# Mutating an antibody against a GIY-YIG domain-containing protein

The target was a bacterial GIY-YIG domain-containing protein.

Target sequence: MEVTVYILRCADGSYYTGLTKQDIEARVWEHNAAIYDGYTRHRLPVELVFTETYDRILDAIVRERQIKGWSRVKKQALIAMNYEGLPELSKNRSKRSG

Starting antibody Fv, with the heavy chain (HC) and light chain (LC) each numbered sequentially: VH: QVQLQESGAEVMKPGASVKISCKATGYTFSGLTTEWVKQRPGHGLEWIGEINLLSDLTYYNEKFKGKATFTADTSSNTAYMQLSSLTSEDSAVYYCARKDFDGTYWGQGTTLTVSS VL: DIELTQSPATLSVTPGDSVSLSCRASQSVSKDLHWYQQKSHESPRLLIKYATTLISGIPSRFSGSGSGTDFTLSINSVETEDFGMYFCQQGYDDPLTFGGGTKLEIK

The two are predicted to dock like this:
């Protein structure tokens, strides 16, 4: 089973961190379609700037919570890097650059 | 130049309905939520609600539920607002707006006059 | 509904003066507070988004500050094109609401 941890850049310049078992393009479409009446609805449009995939949902949950707790500067550094930067990143965990 | 083009001014009788359009021209925005705002002299600006052109999902200010109905035509990049059961309190300028990453774009406003 | 109270209602100034416009929210709106300018017979124009972020194309003499309940729009050295109405707007919670406005007029 594949689980994706992702970051969206919002219209206010803030970052939303989430995770999903569904296709990431479908999840981003759902955000921009205002299906979620939450954080992103008030900050549309959003764009995908980062993904990492995991085989186990527990690993994805831990990572998502870690990223949520990061400062803006740390999130920007993660987005800017393919496989480099923060000590906890690995090539298997970073699939895309932002 | 990207612009929101609203339909022209309307003069209506009490009890009628009117449909105001808001079309994006120039090029397609990435932002697909259209906001609707009412402005009367002395009453400032009031948010009516919004419609998403991808999903047709709507969110209304409770004050305008039953008064305003939003629809959209995604293929023509146009949002619509219908106002029903018009009264003199509905006389106002109505704006549409869209947010994008680089700011917010506003229509030129549609003046509605409801008179007997 | 989140009420936004703007003060003063009217500011009469001479070009070159520096001014501050106040917006106070009835409850915290975090940084989800935006400033608009509206000139007579025109649509609103966004100046500042999310309390402090200046919109591209808006002169740098405009700036915003605040968070939570107390917000300020500052204009350093007012120019003749700056006269008009200024509104704050919160995007924190539905319904989105606007302040009553501050009129900036020539003395």
């Amino acid at each position: 089973m594949e689980v994706t941890v992702y970051i969206l850049r919002c219209a206010d310049g803030s970052y939303y961190t989430g995770l999903t078992k569904q296709d990431i393009e479908a999840r981003v479409w759902e955000h921009n379609a205002a299906i979620y009446d939450g954080y992103t609805r008030h900050r549309l449009p959003v764009e995908l700037v980062f993904t990492e995939t995991y085989d186990r949902i527990l690993d994805a949950i831990v990572r998502e919570r870690q990223i949520k707790g990061w400062s803006r500067v740390k999130k920007q550094a993660l987005i800017a890097m393919n496989y480099e930067g923060l000590p906890e990143l690995s090539k298997n965990r970073s699939k895309r650059s932002g | 130049q990207v612009q929101l083009q609203e339909s022209g001014a309307e003069v209506m009788k009490p009890g009628a309905s009117v449909k105001i359009s808001c079309k994006a021209t120039g090029y397609t925005f990435s932002g697909l939520t259209t906001e609707w705002v009412k402005q009367r002299p002395g009453h400032g600006l009031e948010w009516i609600g919004e419609i998403n052109l991808l999903s047709d999902l709507t969110y209304y200010n409770e004050k305008f539920k039953g008064k305003a109905t939003f629809t959209a035509d995604t293929s023509s990049n146009t949002a619509y607002m219908q106002l029903s059961s018009l009264t003199s309190e509905d006389s106002a300028v109505y704006y549409c707006a869209r947010k994008d990453f680089d700011g917010t774009y506003w229509g030129q406003g549609t003046t509605l006059t409801v008179s007997s | 509904d989140i009420e936004l109270t703007q003060s003063p209602a009217t500011l009469s100034v001479t070009p070159g003066d520096s001014v501050s416009l106040s917006c106070r929210a009835s409850q915290s709106v975090s940084k989800d507070l935006h400033w608009y300018q509206q000139k007579s017979h025109e649509s609103p124009r966004l100046l500042i988004k999310y309390a402090t972020t200046l919109i591209s194309g808006i002169p740098s003499r405009f700036s915003g500050s605040g968070s939570g309940t107390d917000f300020t729009l500052s204009i350093n050295s007012v120019e003749t094109e700056d006269f008009g109405m200024y509104f704050c707007q919160q995007g924190y919670d539905d319904p989105l609401t606007f302040g009553g406005g501050t009129k900036l007029e020539i003395k």

Every structure and every effect on binding described here was computed, not measured in an experiment.

## Step 1: LC V29->I/Y92->G

LC V29, in CDR-L1, had no stable contact with the target, and LC Y92, in CDR-L3, only grazed target H42. Together, the mutations were predicted to strengthen binding, and this design became the current lead.

LC I29 made no lasting contact either, and LC G92 brushed target H42 and R43. Elsewhere, LC Y50 gained packing against target S14, and LC L96 against target H42. The light-chain loops may have settled closer, though neither mutation could be credited alone.

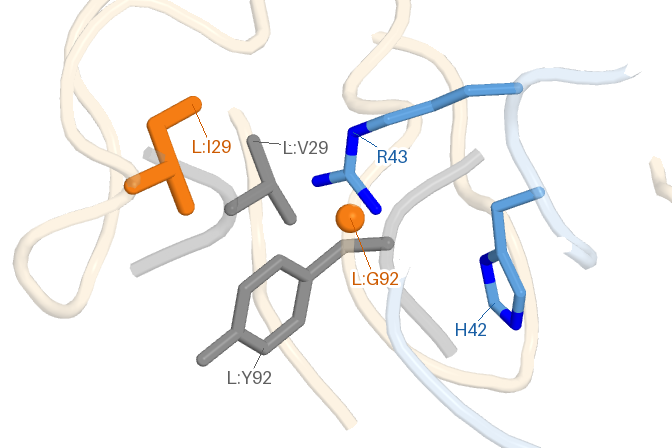
LC V29->I/Y92->G with target H42 and R43, showing old side chains in gray, new ones in orange and target residues in blue. The close-ups each come from a single predicted structure, whose polar contacts are dashed; the text counts only contacts that most of the models share.

## Step 2: HC Y59->R

HC Y59, in CDR-H2, hydrogen-bonded to the backbone of target A34 and lay against target D37 and R41. With arginine there, predicted affinity fell sharply.

HC R59 still touched target R41, but put two positive charges side by side. The pose shifted, breaking the salt bridge from HC E50 to target R41 and the hydrogen bond from HC K99 to the target H42 backbone. Repulsion probably compounded the loss of the tyrosine's contacts.

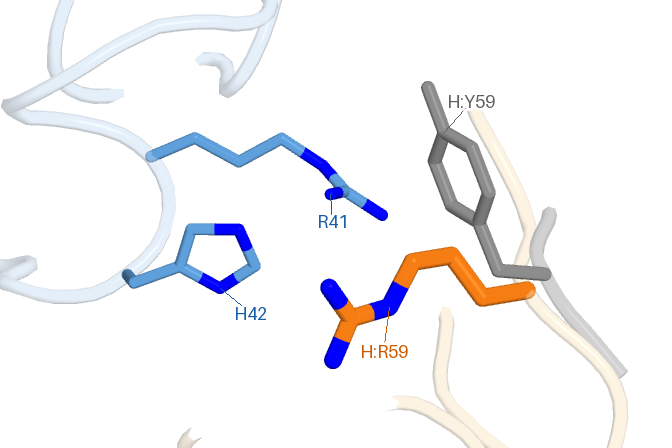
HC Y59->R with target R41 and H42, the old binder overlaid on the new pose.

## Step 3: HC S30->T/LC G92->Y

HC S30, in CDR-H1, rested against target P45, while LC G92 lightly touched target H42 and R43. Introducing threonine and restoring the tyrosine was predicted to weaken binding.

HC T30 had no stable target contact, LC Y92 only skimmed target H42, and LC K49 lost its hydrogen bond to the target A11 backbone. Added bulk at either site could have been responsible.

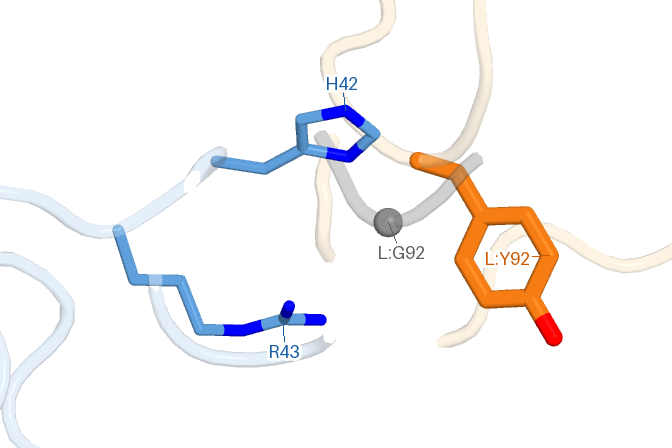
LC G92->Y with target H42 and R43.

## Step 4: HC S55->K/L57->W

In CDR-H2, HC S55 sat against target A33 and hydrogen-bonded to its backbone, while HC L57 leaned on target I35. Predicted affinity dropped steeply when both were replaced.

The variant could not be placed reliably on the target, so its contacts were unknown. Both new side chains were larger and may have crowded a close-fitting loop.

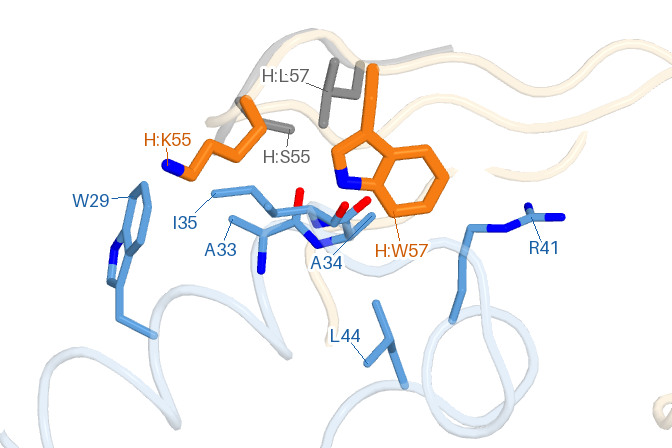
HC S55->K/L57->W overlaid on the earlier design's pose, with target W29, A33, A34, I35, R41 and L44.

## Step 5: LC G91->E

LC G91, in CDR-L3, made only glancing contact with target H42 and R43. Glutamate here was predicted to weaken binding greatly.

LC E91 formed a backbone hydrogen bond with target H42, and HC L54 reached target W29. However, packing was lost between HC S30 and target P45, LC K49 and target D12, and LC Y50 and target S14. An extra negative charge in the neighborhood of target D12 may have unsettled the fit.

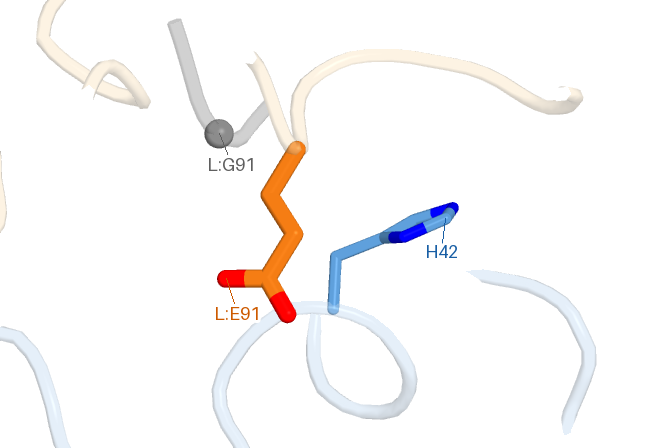
LC G91->E with target H42.

## Step 6: HC S55->Q

This step changed only HC S55, the serine bonded to the backbone of target A33. The result was a large fall in predicted affinity.

No dependable pose emerged. With HC L57 intact, replacing the serine was enough to do the damage. Glutamine, like lysine, was probably too long to reproduce a short-range bond to the target's main chain.

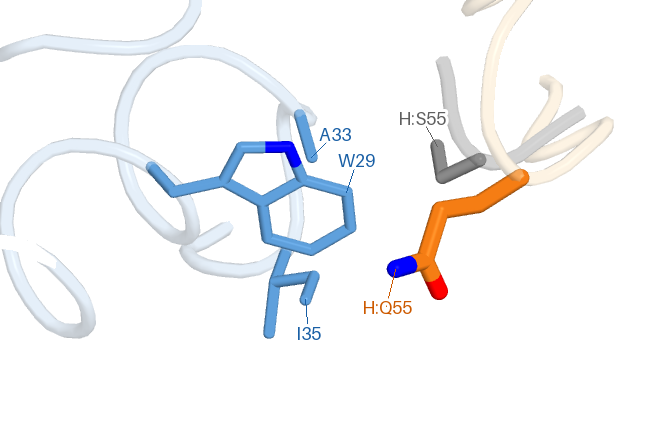
HC S55->Q overlaid on the earlier design's pose, with target W29, A33 and I35.

## Step 7: LC D94->Q

LC D94, in CDR-L3, formed a salt bridge with target R41 and both touched and hydrogen-bonded to target H42, though it also lay near the negative target D37. Swapping in glutamine was predicted to weaken binding severely.

The modelled complex was too uncertain to show new contacts. Pairing with target R41 likely outweighed any repulsion from target D37, although glutamine's extra length may also have mattered.

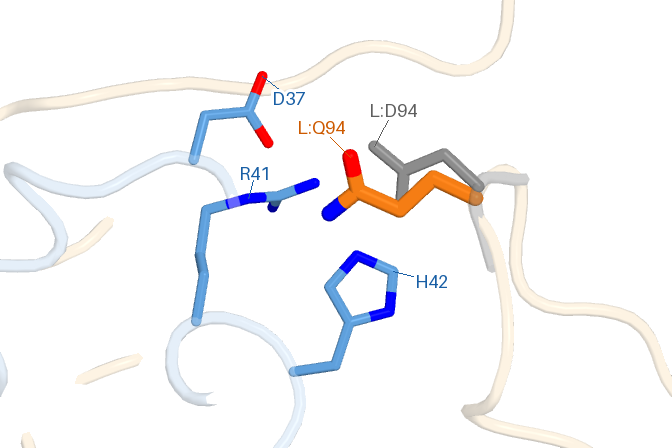
LC D94->Q overlaid on the earlier design's pose, with target D37, R41 and H42.

## Step 8: LC G91->H

Histidine replaced LC G91, the glycine that just reached target H42 and R43. Predicted affinity rose, and the mutation joined the current lead.

LC H91 hydrogen-bonded to target D12 and packed against target R43. Histidine is usually neutral and can donate a hydrogen bond to a carboxylate, which may explain why it suited a site where glutamate did not.

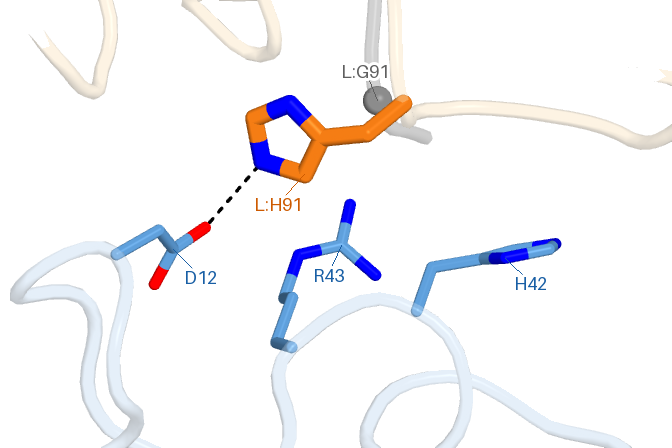
LC G91->H with target D12, H42 and R43.

## Step 9: LC Y50->E

LC Y50, in CDR-L2, lay across target D12 and S14. Changing it to glutamate was predicted to weaken binding.

LC E50 no longer reached target S14 and brought its negative charge up against target D12. LC H91 traded its hydrogen bond to target D12 for one to the target H42 backbone, and LC L96 lost its packing there. Repulsion between the two carboxylates was the likely cause.

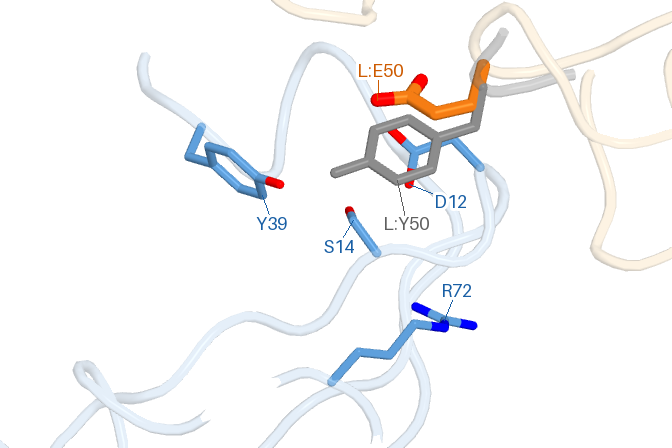
LC Y50->E with target D12, S14, Y39 and R72.

## Step 10: HC S30->N/LC H91->T

HC S30 touched target P45, while LC H91 bonded to target D12 and rested on target R43. With both mutated, predicted affinity fell far below that of the current lead.

HC N30 kept the contact with target P45. LC T91 made a backbone hydrogen bond with target H42 but neither of the histidine's contacts. That pointed toward the threonine as the cause, although the paired change left this unproven.

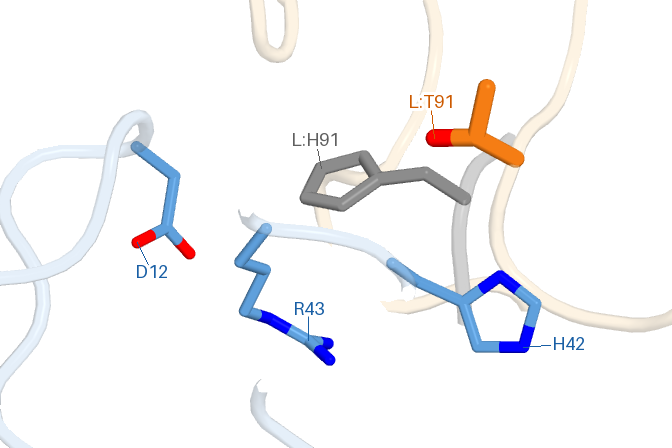
LC H91->T with target D12, H42 and R43.

## Step 11: HC Y59->V

Valine took the place of HC Y59, which bonded to the target A34 backbone and covered target D37 and R41. This was predicted to weaken binding substantially.

HC V59 scarcely reached target R41. In the other chain, LC K49 and H91 lost interactions with target D12, and LC Y50 with target S14. Since neutral valine and charged arginine both fared badly, the site probably depended on tyrosine's combination of a broad ring and a hydroxyl.

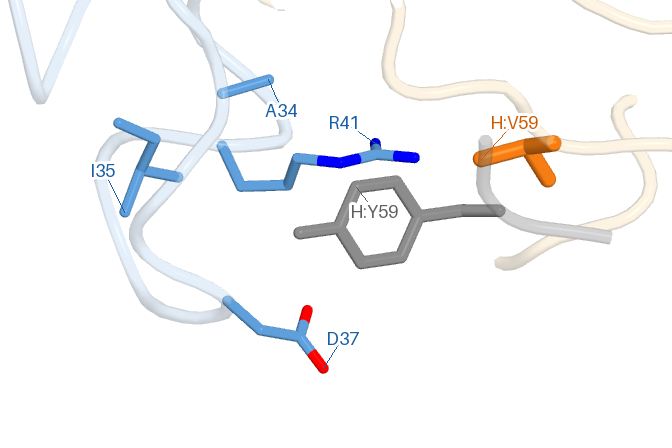
HC Y59->V with target A34, I35, D37 and R41.

## Step 12: LC K49->I

LC K49, a framework residue, hydrogen-bonded to the backbone of target A11 and lay against target D12. Isoleucine left predicted affinity about the same, and the current lead kept its lysine.

LC I49 still touched target D12 but made no hydrogen bond, and LC L96 lost its packing with target H42. The lysine's bond therefore seemed dispensable, at least with a compact hydrophobic replacement.

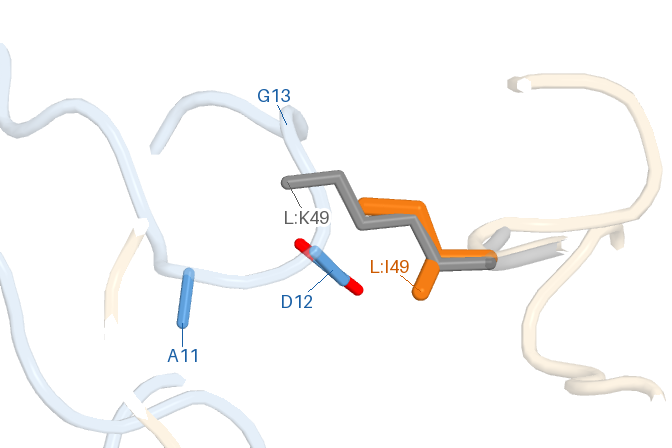
LC K49->I with target A11, D12 and G13, the old binder overlaid on the new pose.

## Step 13: LC K49->Y

The same lysine, in contact with target A11 and D12, was next changed to tyrosine. Predicted affinity fell.

LC Y49 packed against target D12 and G13 without the bond to target A11. Isoleucine had lost that bond at no clear cost, so the contacts did not explain the difference. The larger ring may have fitted awkwardly.

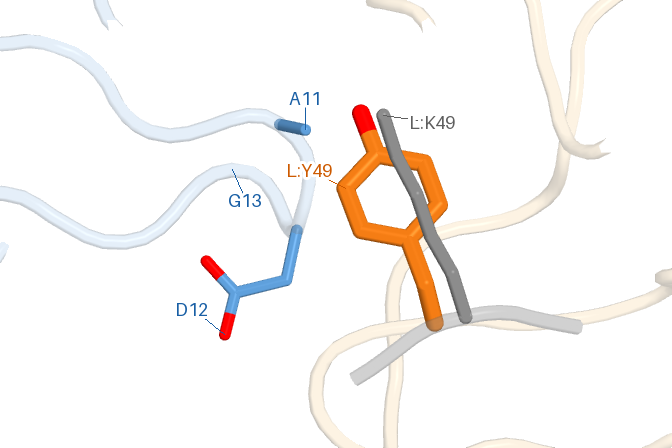
LC K49->Y with target A11, D12 and G13.

## Step 14: LC Y50->R

Arginine replaced LC Y50, whose ring rested on target D12 and S14. The mutation was predicted to strengthen binding and was carried into the current lead.

LC R50 kept both contacts and added a salt bridge to target D12. That apparently outweighed the nearby positive charge of target R72 and the loss of packing between LC H91 and target R43 and between LC L96 and target H42. Glutamate had the opposite effect here, suggesting that charge was decisive.

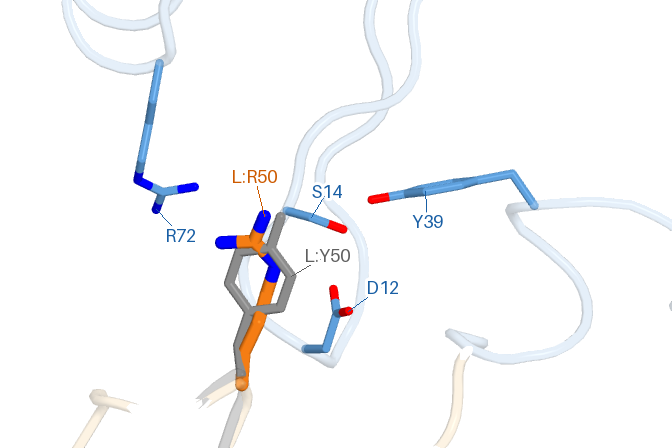
LC Y50->R with target D12, S14, Y39 and R72.

## Step 15: HC F101->K

HC F101, in CDR-H3, nestled among target R9, C10, A11, P45, V46 and E47. With lysine in its place, predicted affinity fell.

HC K101 only brushed target A11 and P45, and formed no salt bridge with target E47. A flexible, charged chain was probably a poor substitute for a ring spanning two stretches of the target.

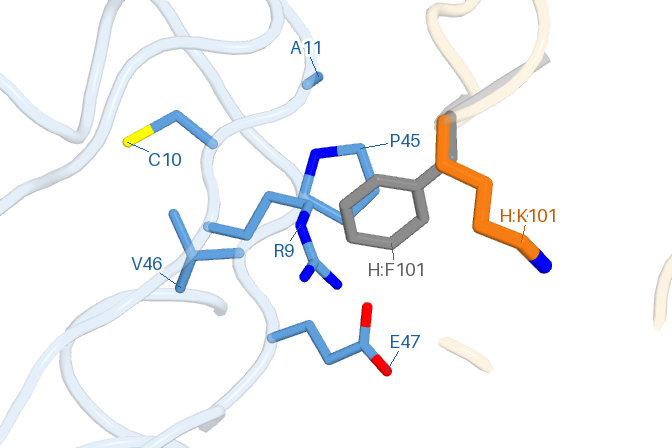
HC F101->K with target R9, C10, A11, P45, V46 and E47.

## The final design

The best design came from step 14 and carried LC V29->I/Y50->R/G91->H/Y92->G, with the HC unchanged. Its predicted affinity was far above that of the starting antibody, and its interface was modelled with confidence.

Final sequences: VH: QVQLQESGAEVMKPGASVKISCKATGYTFSGLTTEWVKQRPGHGLEWIGEINLLSDLTYYNEKFKGKATFTADTSSNTAYMQLSSLTSEDSAVYYCARKDFDGTYWGQGTTLTVSS VL: DIELTQSPATLSVTPGDSVSLSCRASQSISKDLHWYQQKSHESPRLLIKRATTLISGIPSRFSGSGSGTDFTLSINSVETEDFGMYFCQQHGDDPLTFGGGTKLEIK

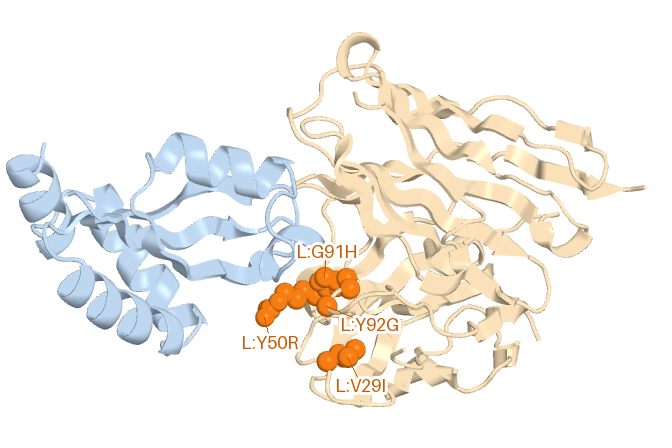
The whole final complex, with the target in pale blue, the binder in pale orange and side chains that differ from the start as orange spheres.

## What this target wants from a binder

Around target D12, the predictions favored complementary partners: a positive arginine at LC 50 and a hydrogen-bonding histidine at LC 91. Glutamate was disfavored at both. LC I29 and G92 were favored as a pair, while LC 49 accepted lysine or isoleucine better than tyrosine.

Around target R41, the preferred designs kept two acids, HC E50 and LC D94, along with the ring and hydroxyl of HC Y59. They also kept a small hydrogen-bonding serine at HC 55, against target A33, and an aromatic ring at HC 101, between target A11 and P45.

The changes to avoid, by these predictions, were lengthening HC 55, putting a short or positive side chain at HC 59, removing the acid at LC 94, and exchanging the ring at HC 101 for a charged chain.